User: The target is an ArsR family transcriptional regulator from unclassified Candidatus Bathyarchaeota, possibly one domain of it.

Target sequence: MRTPLHTAIVELLAKNPSGLTDVEIYEKLKEQYEELSFNQLMKILLKLEINGIVRVTRYQKDTLKVELLTE

Starting antibody Fv: VH: EVQLVQSGAEVKKPGESLKISCKGSGYTFTDYIIGWVRQMPGKGLEWMGIILQKKSYIRYSPSFQGQVTISADKSITTAYLQWSSLKASDTAMYYCARTVTITSLADYALWGQGTLVTVSS VL: DIVMTQTPLSSPVTLGQPASISCRSSQSLLFGDLPAGLSWLQQRPGQPPRLLIYEASNRASGVPDRFSGSGAGTDFTLKISRVEAEDVGVYYCMQDEHDSATFGGGTKVEIK

Expert: Every structure and outcome here reflects a computed view of the interface, not a laboratory measurement.

User: Number each chain sequentially, with H: for heavy, L: for light and no prefix for the target. Any binding penalty from threonine in place of H:Tyr57 plus phenylalanine in place of L:Leu34?

Expert: Yes, a predicted penalty. Originally, H:Tyr57 in CDR-H2 rests against Met42, Asp62 and Leu64, while L:Leu34 in CDR-L1 touches Ile44. The variant cannot be placed reliably on the target, so its contacts are unknown, and neither edit can be blamed alone.

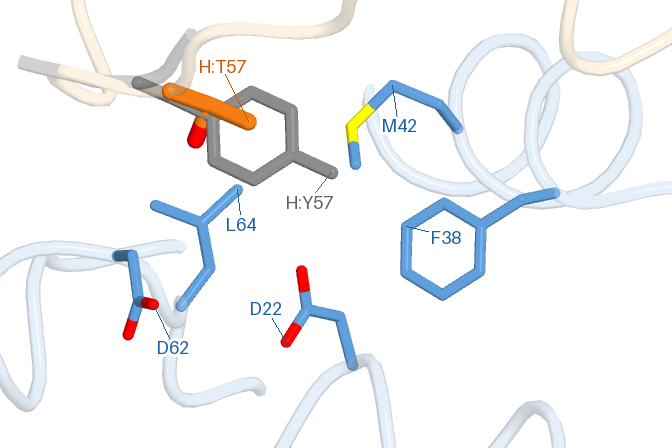
Threonine in place of H:Tyr57, overlaid on the earlier pose, with the old side chain gray, the new one orange and target residues including Met42, Asp62 and Leu64 blue. Throughout, dashed lines are the polar contacts of just the one model drawn; the description keeps to bonds found in a majority of the models.

User: Tag the variant with alanine in place of H:Thr103 as better, worse or a tie.

Expert: A predicted tie. This CDR-H3 threonine meets Leu46, Lys47 and Ile50. Alanine keeps the first two, suggesting that the hydroxyl and the reach to Ile50 add little. The starting sequence remains the working design.

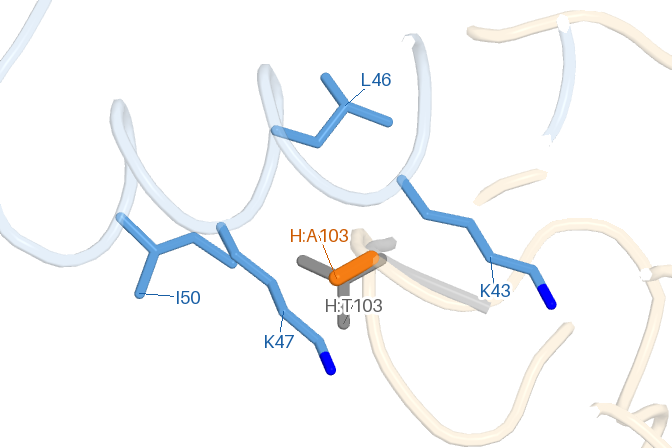
Alanine in place of H:Thr103, with Leu46, Lys47 and Ile50.

User: Is aspartate in place of L:Glu97 worth pursuing?

Expert: Yes, it is predicted to bind better. At this CDR-L3 position, both acids form a salt bridge with Lys43 and a hydrogen bond from their backbone to Ser37. Glutamate also hydrogen-bonds to Gln40, whereas aspartate simply lies against it. The shorter side chain may hold its charge near Lys43 with less flexibility to lose. L:Asp97 joins the working design.

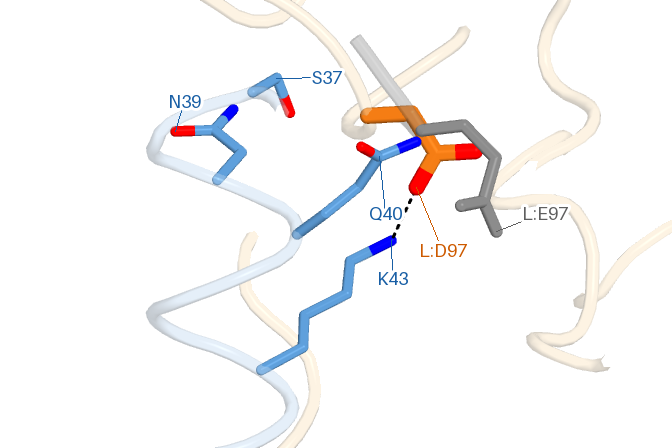
Aspartate in place of L:Glu97, with Ser37, Gln40 and Lys43.

User: What is your verdict on phenylalanine in place of H:Leu105: help, hindrance or neither?

Expert: A hindrance, as modelled. The CDR-H3 leucine fits against Asn39, Met42 and Lys43. Phenylalanine loses Lys43, and H:Tyr57 loses its contacts with Met42, Asp62 and Thr63. The larger ring seems to disturb neighbouring packing, so leucine stays.

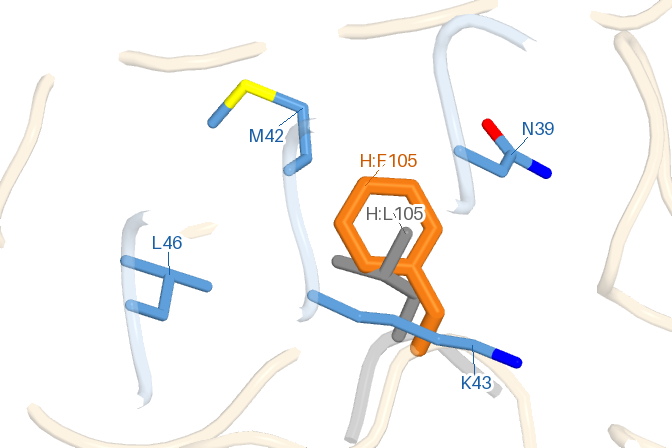
Phenylalanine in place of H:Leu105, with Asn39, Met42 and Lys43.

User: Should histidine in place of H:Tyr57, together with tyrosine in place of H:Leu105, be considered a downgrade?

Expert: Yes, a large predicted downgrade. Both original residues touch Met42, and the variant has no dependable docked structure. Changing two sides of that shared patch may undermine it, but the edits' effects cannot be separated.

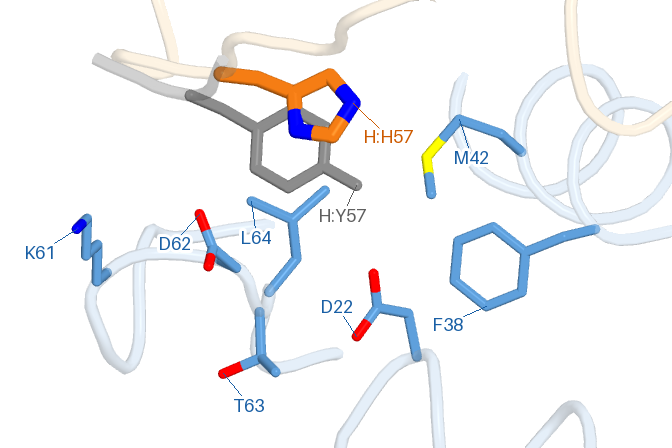
Histidine in place of H:Tyr57, with Met42, Asp62, Thr63 and Leu64.

User: Up, down or flat: how does valine in place of L:Phe31 affect binding?

Expert: Down, in the prediction. This CDR-L1 ring spans Leu5, Tyr33, Glu35, Leu36 and Gln40. Valine reaches only the last two and is probably too small to cover the patch. Elsewhere, H:Leu52 gains contact with Leu46 and H:Tyr57 loses Thr63.

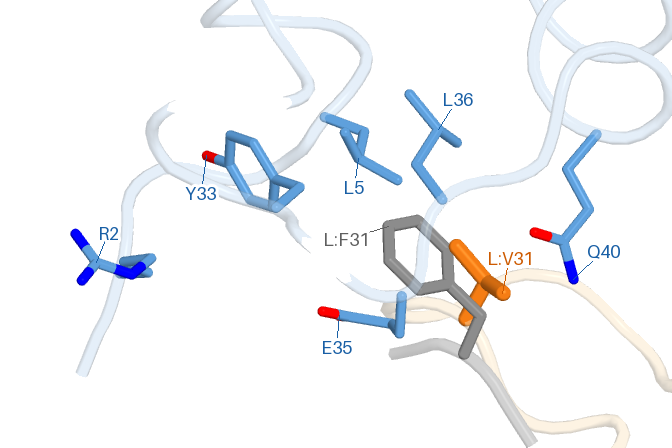
Valine in place of L:Phe31, with Leu5, Tyr33, Glu35, Leu36 and Gln40.

User: Any binding penalty from isoleucine in place of H:Thr103?

Expert: Yes, a penalty is expected. Isoleucine keeps threonine's contacts with Leu46, Lys47 and Ile50, but H:Tyr57 loses Asp62 and Thr63, and H:Leu105 loses Met42. Since alanine is tolerated, extra bulk here may nudge the heavy chain out of position.

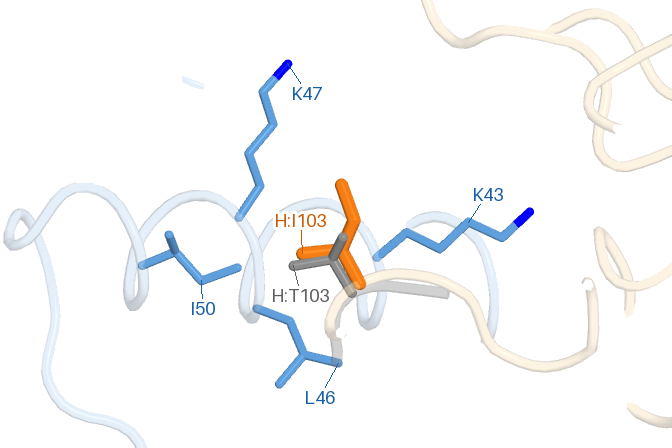
Isoleucine in place of H:Thr103, with Leu46, Lys47 and Ile50.

User: Better, worse or tie: phenylalanine in place of H:Leu105, now with glutamate in place of L:Asp96?

Expert: Worse, by prediction. The ring keeps Met42 and Lys43 but trades Asn39 for Leu46. In CDR-L3, glutamate preserves aspartate's salt bridge with Lys43 and backbone hydrogen bond to Asn39. H:Ser56 gains a hydrogen bond to Arg58, while H:Tyr57 loses Thr63. Phenylalanine is already unfavorable alone, and the longer acid does not rescue it.

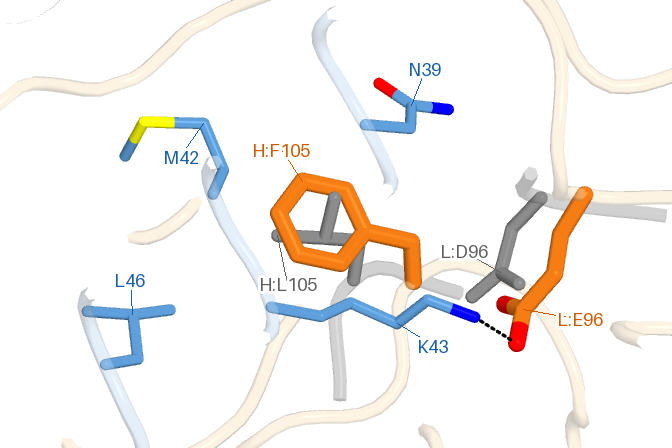
Phenylalanine in place of H:Leu105 and glutamate in place of L:Asp96, with Asn39, Met42, Lys43 and Leu46.

User: Is the variant with glutamine in place of H:Leu105 worth pursuing?

Expert: No, its predicted binding is worse. Glutamine hydrogen-bonds to Asn39 but gives up leucine's packing against Asn39, Met42 and Lys43, and H:Tyr57 again loses Asp62 and Thr63. A polar bond apparently cannot replace that snug nonpolar fit.

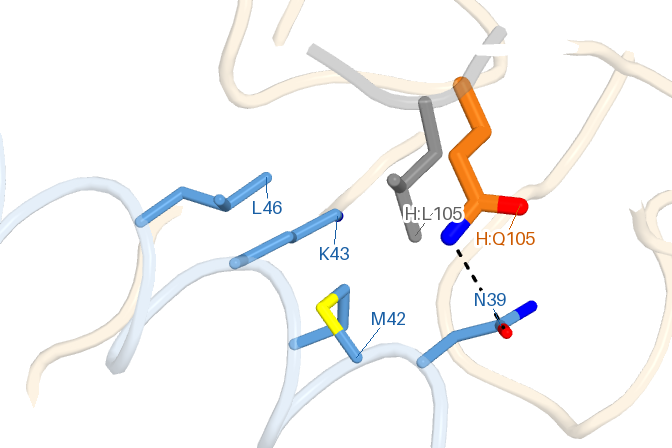
Glutamine in place of H:Leu105, with Asn39, Met42 and Lys43.

User: Does tyrosine in place of L:Phe31 help, hinder or do neither?

Expert: It hinders modelled binding. Both rings touch Leu5, Tyr33, Glu35, Leu36 and Gln40, so the contacts do not explain the decline. Phenylalanine stays.

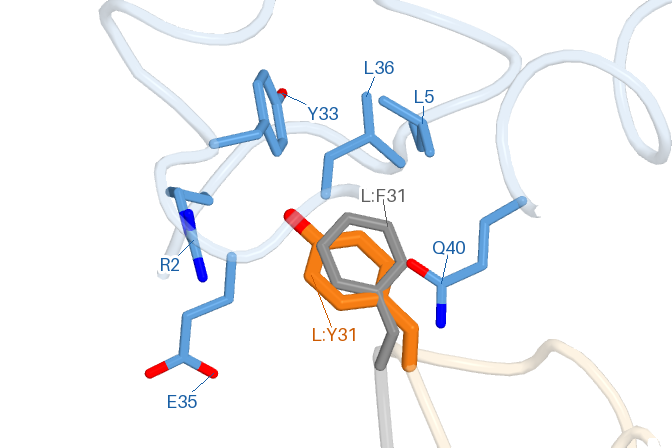
Tyrosine in place of L:Phe31, with Leu5, Tyr33, Glu35, Leu36 and Gln40.

User: Would glutamate in place of L:Gly32 plus proline in place of L:Ser100 be a downgrade?

Expert: No, a predicted upgrade. Neither original residue holds a lasting contact with the target. The new CDR-L1 glutamate forms a salt bridge with Arg2, while the proline stays out of steady contact but may stiffen CDR-L3. Either could account for the gain, and both enter the working design.

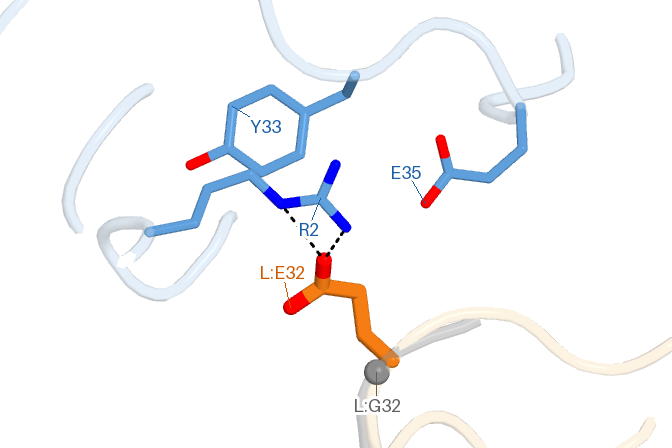
Glutamate in place of L:Gly32, with Arg2, Tyr33 and Glu35.

User: Up, down or flat for histidine in place of L:Phe31?

Expert: Flat, as computed. Of phenylalanine's partners, histidine keeps only Leu5 and Gln40. However, L:Asp33 now touches Leu5 and hydrogen-bonds to its backbone, and L:Leu34 reaches Gln40. These neighbours may compensate for the smaller ring. The working design keeps phenylalanine.

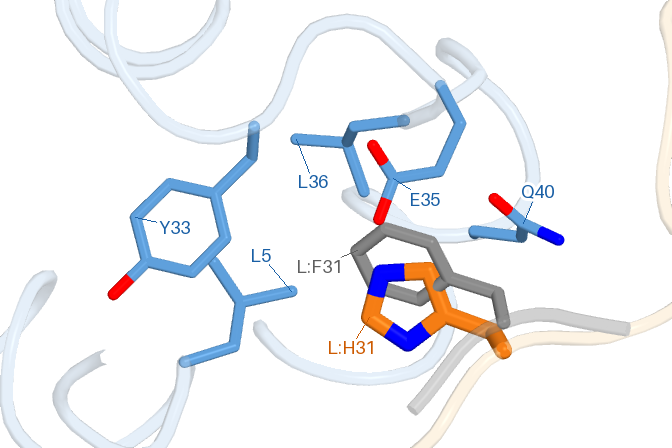
Histidine in place of L:Phe31, with Leu5, Tyr33, Glu35, Leu36 and Gln40.

User: Any penalty from threonine in place of L:Asp99?

Expert: None predicted, and no bonus either. This CDR-L3 aspartate only grazes Asn39, whereas threonine hydrogen-bonds to it. Such a bond may merely replace one with water. The edit is not kept.

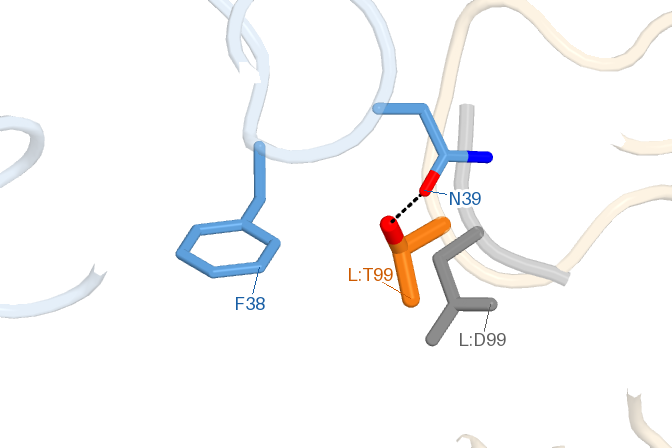
Threonine in place of L:Asp99, with Phe38 and Asn39.

User: Tag lysine in place of H:Ser56 plus leucine in place of H:Arg59: better, worse or tie.

Expert: Far worse, in the prediction. In CDR-H2, serine's backbone hydrogen bond to Arg58 gives way to lysine lying against that residue, and leucine cannot reproduce arginine's hydrogen bond to Asn39. H:Leu105 also loses Met42, and L:Asp97 loses Gln40. Repulsion near Arg58 and the missing bonds are plausible causes, though neither edit is isolated.

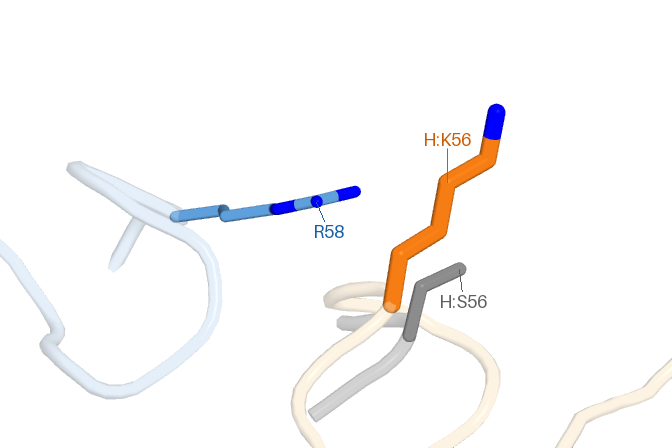
Lysine in place of H:Ser56, with Arg58.

User: Is glutamate in place of L:Gly37 worth pursuing?

Expert: No, it is expected to bind far worse. The CDR-L1 glycine just brushes Lys43. Glutamate presses against it and forms a salt bridge, and the L:Asp96 backbone gains a hydrogen bond to it. Yet L:Phe31 loses Tyr33, L:Leu34 loses Ile44 and L:Asp97 loses Gln40. Making room for the side chain probably costs more than the charge pair returns.

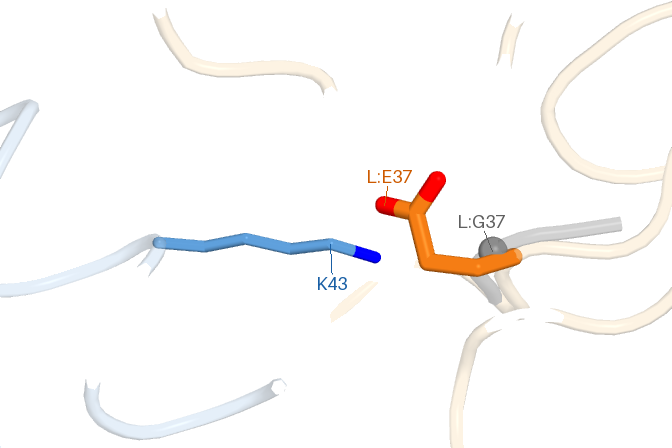
Glutamate in place of L:Gly37, with Lys43.

User: What is your verdict on glycine in place of L:Leu30: help, hindrance or neither?

Expert: A large help to predicted binding. This CDR-L1 leucine has no persistent target contact, whereas glycine's backbone hydrogen-bonds to Gln40. L:Leu34 also reaches Gln40, and L:Glu32 exchanges its Arg2 salt bridge for packing against Pro4 and Leu5. Glycine's backbone freedom may let the loop settle closer. The edit is kept.

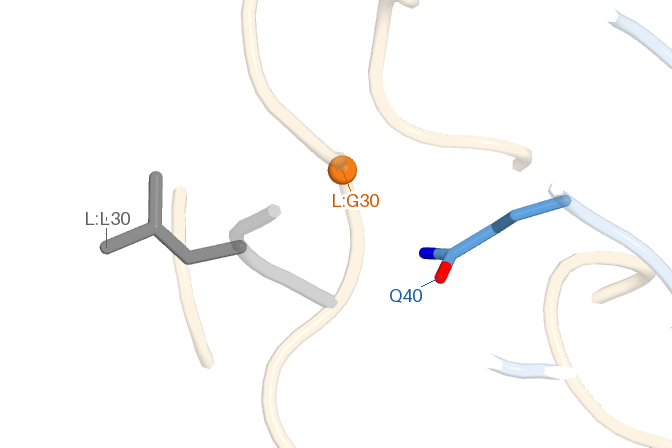
Glycine in place of L:Leu30, with Gln40.

User: Which design comes out best overall?

Expert: The one carrying L:Gly30, L:Glu32, L:Asp97 and L:Pro100, with its heavy chain unchanged. Its interface is confidently modelled, and its predicted binding is far better than at the start.

Final sequence: VH: EVQLVQSGAEVKKPGESLKISCKGSGYTFTDYIIGWVRQMPGKGLEWMGIILQKKSYIRYSPSFQGQVTISADKSITTAYLQWSSLKASDTAMYYCARTVTITSLADYALWGQGTLVTVSS VL: DIVMTQTPLSSPVTLGQPASISCRSSQSLGFEDLPAGLSWLQQRPGQPPRLLIYEASNRASGVPDRFSGSGAGTDFTLKISRVEAEDVGVYYCMQDDHDPATFGGGTKVEIK

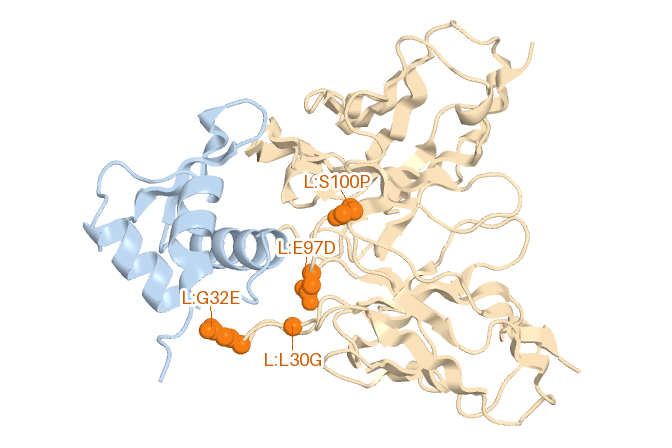
The final complex, with the target pale blue, the binder pale orange and side chains that differ from the start as orange spheres.

User: What does this target want from a binder?

Expert: The predictions favor a close fit around the target helix bearing Asn39, Gln40, Met42 and Lys43. On the light chain, that means aspartates at L:96 and L:97 for Lys43, glycine at L:30 for a backbone approach to Gln40, and glycine at L:37. Phenylalanine suits L:31, with histidine tolerated in the one setting tried. L:Glu32 and L:Pro100 are favored as a pair.

On the heavy chain, they favor leucine at H:105 and a small residue at H:103. H:Tyr57 against Met42 and H:Arg59 bonded to Asn39 look worth keeping, though the evidence comes from paired edits. H:Lys55 pairs with Glu49 and H:Ile102 touches Ile50, but neither is varied.

The predictions argue against aromatic rings or glutamine at H:105, added bulk at H:103, valine or tyrosine at L:31, glutamate at L:37, and lysine at H:56 combined with leucine at H:59. A new salt bridge or hydrogen bond appears to be a poor trade when it disrupts the surrounding packing.